Scientist: What surface does this nanobody cover on its target, a DUF721 domain-containing protein?

Colleague: Mainly the face of a helix with several exposed hydrophobic side chains, together with the edge of a neighboring strand.

Scientist: The target sequence is MQGMRDLLKKELGRSLQGLSELDRLQAAWPVACGRQLAERARITAFESGTVQIEAEDNVWLAQLLSMRAMLEVELAKIAAVKLSGIHFYLKSFRGDR

The starting nanobody is EVQLLESGGGEVQPGGSLRLSCAASGFDFSRYIMSWYRQAPGKQREWVSTIDKDGKTAYAESVKGRFTISRDNAKNTLYLQMSSLRAEDTAVYYCAKIDFSGGSGGQVEKFEIYWGQGTLVTVKP

Co-folded model of the target and the binder:
Amino acid sequence: MQGMRDLLKKELGRSLQGLSELDRLQAAWPVACGRQLAERARITAFESGTVQIEAEDNVWLAQLLSMRAMLEVELAKIAAVKLSGIHFYLKSFRGDR
Amino acid sequence: EVQLLESGGGEVQPGGSLRLSCAASGFDFSRYIMSWYRQAPGKQREWVSTIDKDGKTAYAESVKGRFTISRDNAKNTLYLQMSSLRAEDTAVYYCAKIDFSGGSGGQVEKFEIYWGQGTLVTVKP
């Protein structure tokens, strides 16, 4: 019984240690910005300390831009990732094709 | 010299309605995203609603279904129709001009918010 509990803790630790910086940031995103904004924007990349965030349209982009400083602090804290900045861009409804 | 002048605030009973107006000048109103924000005593300023140049809207969850943002580009005026008002809606309401520009692919290169002076809405118990 003791060995099984230790094994489970080690597997959880390995899962967390196995997460890339991008994966940690993506997991932190709904917590940092809230459910409403997480449905309208997603983290698409992490490059040289900068998070790339795709917003659904201009109205949600405007709200995200107003929160940039707060999001930078919260994402870095929750994801345990050092950030140099956040870049926002618009989703093309068909531009990913 | 962006100028934003809010009006229409006042005291109202719970369940009541108010319509806020924001007269804009000093810029081409029809080309810009406009927003309403509010700040309750002792709290940080919070987003209420945004309307883009094409009339697409978004609302904070706390006001969705009760508030309606609109614009009249011919009158350079932004509106917020508030209904079913609650005590937690008591705040100073600010009109905001959202100024940003992007390069290829929509990446933002510049971002600024210009604020009005605010209008007080008080919902009495």

Colleague: Residues are numbered sequentially along each chain, not by an antibody scheme. Structures and outcomes alike are computed rather than measured, with each effect reflecting how a structure prediction rates the interface.

Scientist: What does the binder mutation A58Y, in CDR2, do?

Colleague: Computed binding goes down, so the start remains our working design. Both side chains rest against target V59 and W60. With tyrosine, however, binder K56 loses its salt bridge to target D57, and binder I33 replaces D52 against target V59. The large ring probably crowds this spot and unsettles its neighbors.

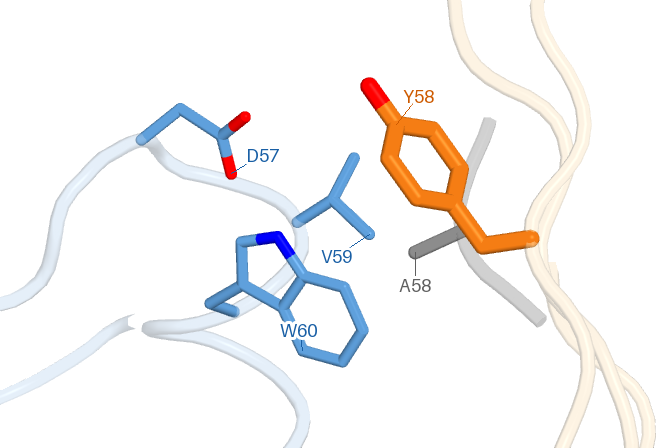
Binder mutation A58Y is shown with the old side chain gray, the new one orange, and target D57, V59 and W60 blue. The close-ups each come from a single predicted structure, whose polar contacts are dashed; the text goes by what most predictions agree on, which may be fewer bonds.

Scientist: And Q107R, in CDR3?

Colleague: That is a better predicted binder and becomes the working design. Arginine keeps glutamine's hydrogen bond to target H87 and also lies against H87 and Y89, plausibly because a long, positive side chain suits aromatic rings. Elsewhere, a close approach of like charges between binder K64 and target R40 disappears, which may help too.

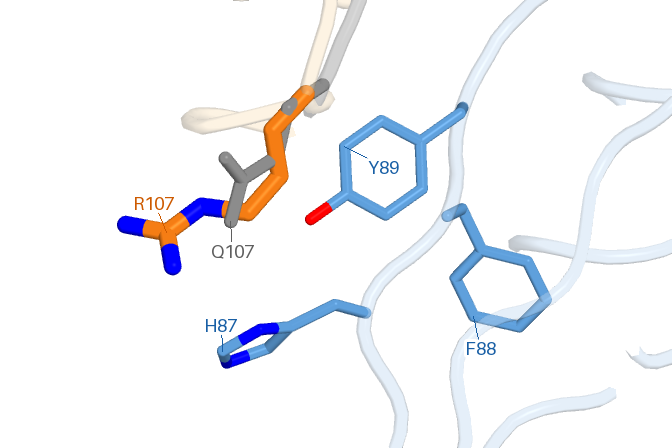
Binder Q107R is shown with target H87, F88 and Y89.

Scientist: What about F100V, in the same loop?

Colleague: Computed binding holds level, and F100 stays. The ring contacts target N58, L61, A62 and L65, whereas valine reaches only L65. The ring's wider reach apparently brings little net benefit.

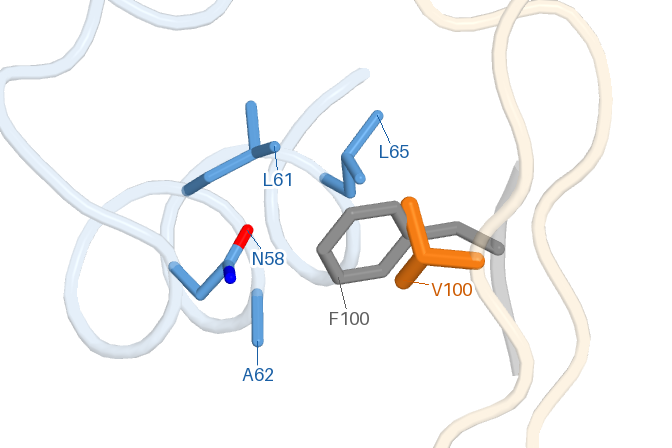
Binder F100V appears beside target N58, L61, A62 and L65.

Scientist: How does G102L, also in CDR3, fare?

Colleague: Computed binding goes up, and L102 joins the working design. Glycine makes no lasting target contact, while leucine settles against target L90. Covering that hydrophobic side chain likely explains the gain, even though binder F100 loses touch with target A62.

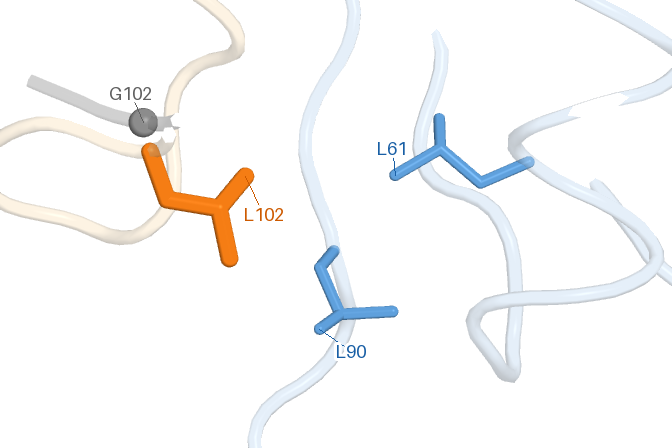
Binder G102L is drawn with target L61 and L90.

Scientist: The next step is G105S, further along the loop.

Colleague: It leaves predicted binding about the same, so glycine remains. Glycine grazes target Y89, and serine only brushes Y89 and F93, with no hydrogen bond to the target from its hydroxyl.

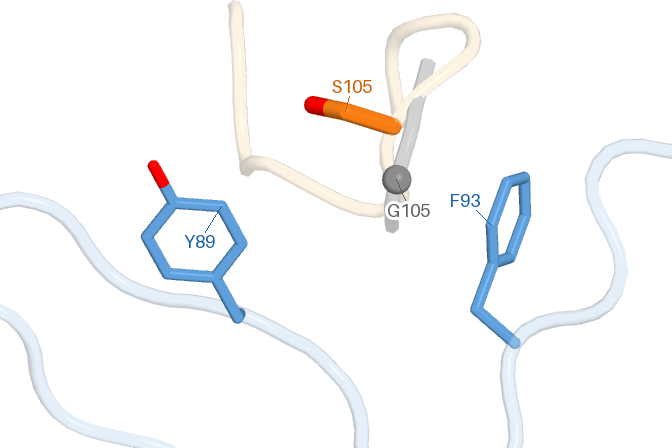
Binder G105S is shown near target Y89 and F93.

Scientist: Back in CDR2, what comes of Y59I?

Colleague: It is neither a better nor a poorer predicted binder, and Y59 stays. This position hydrogen-bonds to target Q36 through its backbone, which isoleucine also supplies. Binder K56 gains contact with target V59 while binder F100 loses target N58, with no evident net effect.

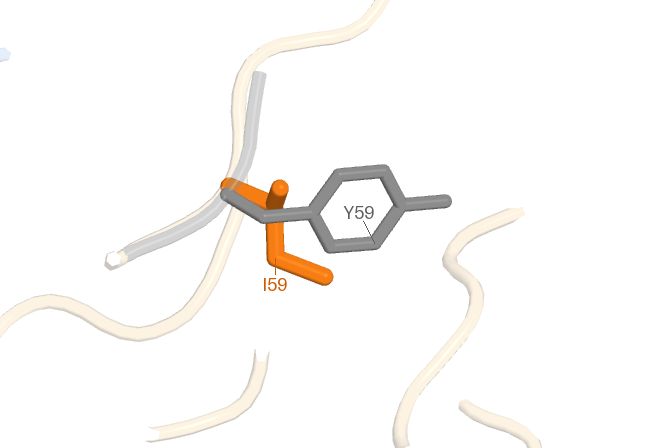
Binder Y59I is shown with no target residue near enough to draw.

Scientist: What happens with R107N?

Colleague: The result is a poorer predicted binder, so arginine is kept. Asparagine gives up the hydrogen bond to target H87 and the close fit along H87 and Y89, merely skimming F88 and Y89. It seems too short for this site. Binder F100 regains target A62, but that does not compensate.

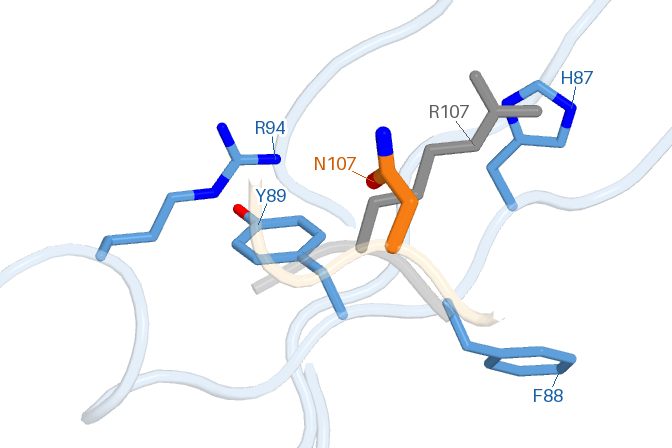
Binder R107N appears with target H87, F88, Y89 and R94.

Scientist: And R107K?

Colleague: Computed binding is essentially unchanged, and R107 stays. Lysine lies along target H87 and Y89 without the hydrogen bond. Since glutamine has that bond yet trails arginine, the useful feature appears to be a long, positive side chain against the rings. These variants cannot separate length from charge.

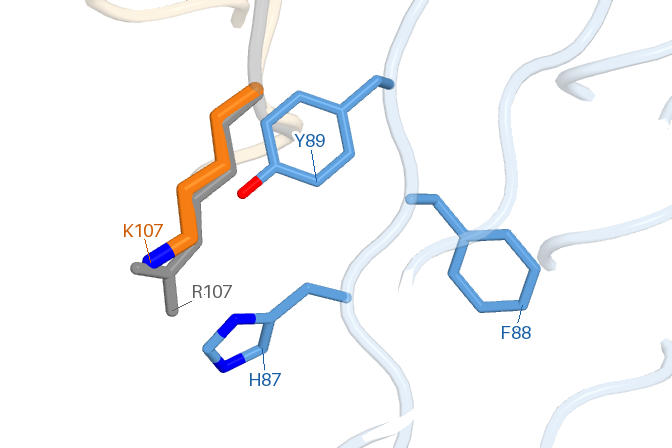
Binder R107K is drawn beside target H87, F88 and Y89.

Scientist: What does R31K do in CDR1?

Colleague: Predicted binding stays about where it is, and the mutation is set aside. Neither of these positive side chains keeps up a contact with the target.

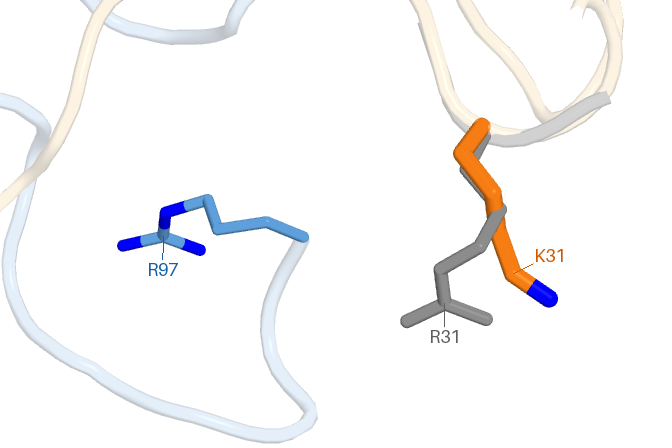
Binder R31K is shown with target R97.

Scientist: How about D54R, a charge reversal in CDR2?

Colleague: It gives a comparable predicted binder, so D54 remains. Neither aspartate nor arginine engages the target consistently, which suggests that charge here matters little.

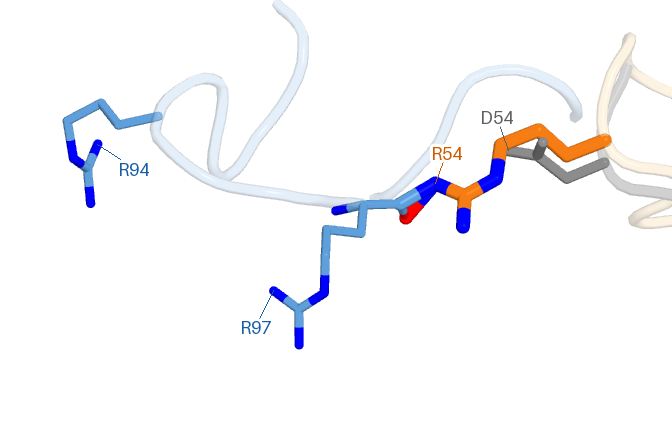
Binder D54R appears with target R94 and R97.

Scientist: What follows from I98L, near the base of CDR3?

Colleague: Computed binding goes down, and isoleucine is retained. I98 sits against target A62 on the helix, while leucine hardly reaches it. The two are equal in size and similarly hydrophobic, so their different branching probably alters the fit.

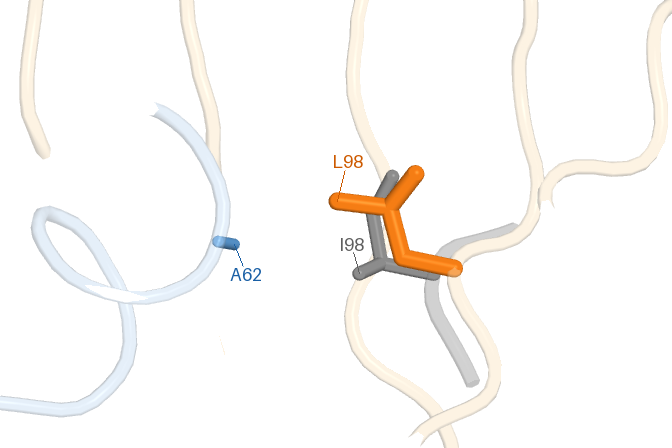
Binder I98L is drawn next to target A62.

Scientist: Suppose the step is G105Y.

Colleague: There is no real change in computed binding, and G105 stays. Even a large aromatic side chain makes only glancing contact with target Y89, and a new contact between binder K56 and target V59 brings no apparent gain. As with serine, the added side chain seems to find little to hold.

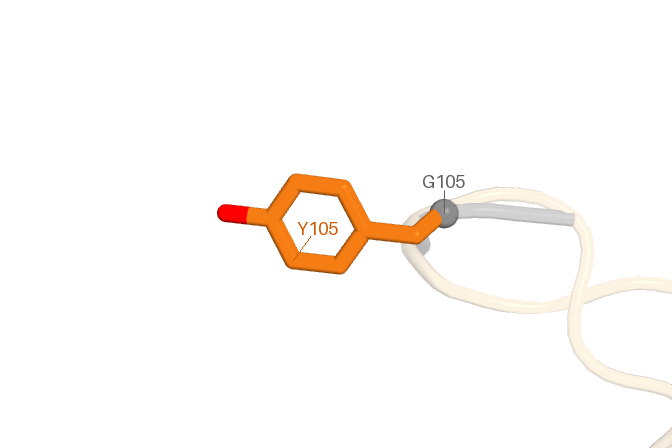
Binder G105Y is shown without target residues, none being close enough to draw.

Scientist: Where does F100I lead?

Colleague: To a better predicted binder, which becomes the working design. Isoleucine keeps the contacts with target L61 and L65 and trades polar N58 for nonpolar A62. It may fit this hydrophobic patch more snugly than a flat ring. Branching alone seems insufficient, because the shorter valine only matches phenylalanine, although that comparison is in a design without L102.

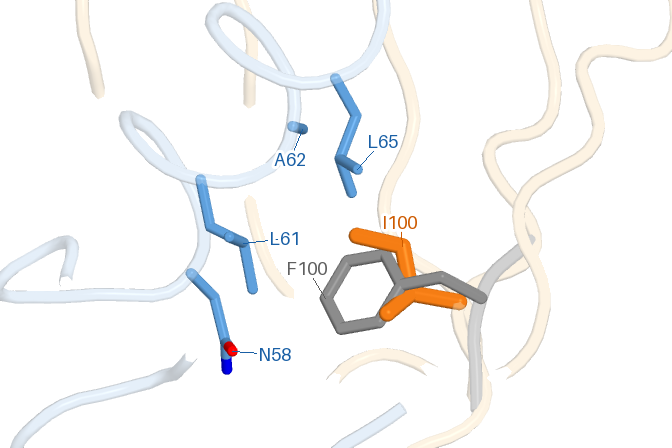
Binder F100I appears with target N58, L61, A62 and L65.

Scientist: What is the effect of I98F?

Colleague: Computed binding comes out much the same, so I98 is kept. In the current working design, isoleucine only grazes target A62, whereas phenylalanine presses against A62 and S66. Binder Y37 gains a hydrogen bond to target Q63, and binder Y37 and I113 both meet target S66. But binder I100 loses target A62, and binder F111 loses target S66. The gains and losses may cancel.

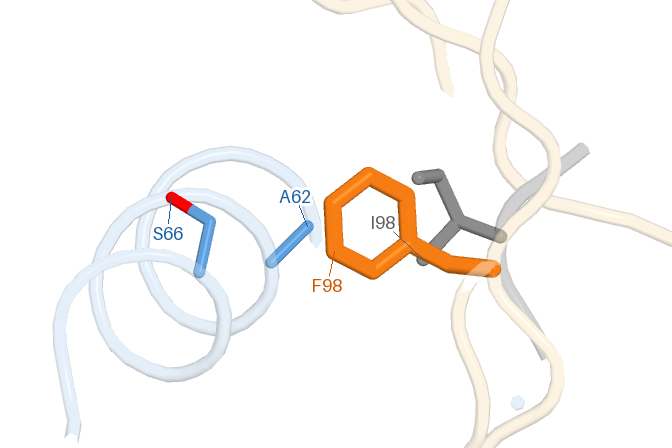
Binder I98F is drawn with target A62 and S66.

Scientist: And I100D?

Colleague: That is a far poorer predicted binder, and I100 stays. Isoleucine's close contact with target L61, A62 and L65 dwindles to a faint touch on L61 and L65. Aspartate's charge is costly to remove from water, and these nonpolar residues offer it no partner, which likely explains the drop. Binder Y37 gains contact with target S66 without rescuing the design.

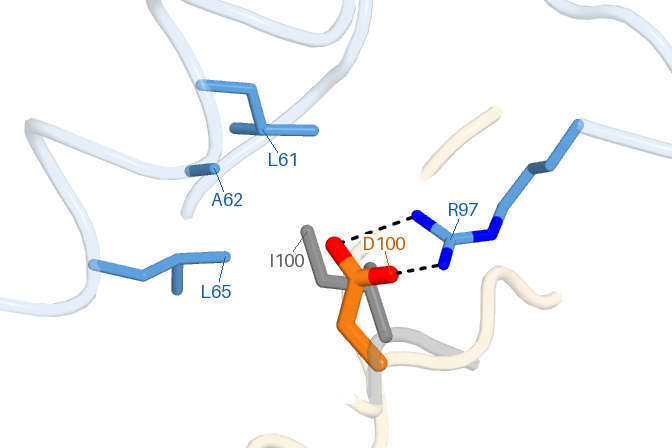
Binder I100D is shown with target L61, A62, L65 and R97.

Scientist: What about T50Q, in CDR2?

Colleague: Computed binding goes down sharply, so threonine remains. T50 nestles against target V59, and glutamine exchanges that contact for a hydrogen bond to the V59 backbone. A longer polar side chain may fit poorly in this space, though the contacts alone do not explain so large a loss.

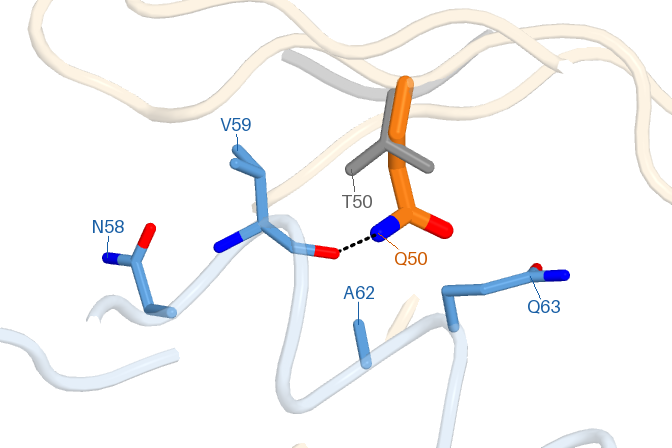
Binder T50Q appears with target N58, V59, A62 and Q63.

Scientist: Which design comes out best overall?

Colleague: The one carrying Q107R, G102L and F100I, all in CDR3. It is a far better predicted binder than the start, and its interface is modelled with confidence. Its sequence is EVQLLESGGGEVQPGGSLRLSCAASGFDFSRYIMSWYRQAPGKQREWVSTIDKDGKTAYAESVKGRFTISRDNAKNTLYLQMSSLRAEDTAVYYCAKIDISLGSGGRVEKFEIYWGQGTLVTVKP

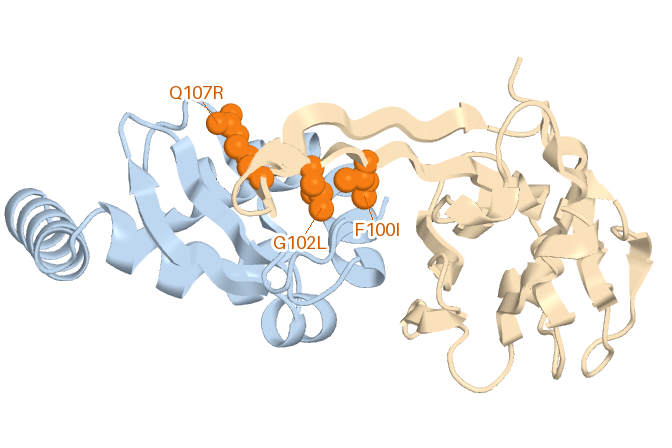
The whole final complex is shown with the target pale blue, the binder pale orange, and side chains that differ from the start as orange spheres.

Scientist: So what does this target want from a binder?

Colleague: The predictions favor well-fitted aliphatic side chains on its hydrophobic patches: binder I100 against target L61, A62 and L65, and binder L102 against target L90. At binder position 107 they favor arginine or lysine lying along target H87 and Y89. In the final model, CDR3 also pairs with the target strand through backbone hydrogen bonds, binder G106 to target L90 and binder V108 to target F88.

Around target V59 and W60, small residues at binder positions 50 and 58 are preferred to the larger ones tried, with binder K56 bridging to target D57 nearby. Binder W47 and F111 cover more of the helix, though no mutation tests them.

The predictions argue against aspartate at binder position 100, glutamine at 50, tyrosine at 58, asparagine at 107, and leucine at 98, where isoleucine or phenylalanine serves. They are indifferent to the mutations tried at 31, 54, 59 and 105, where side chains have little contact with the target.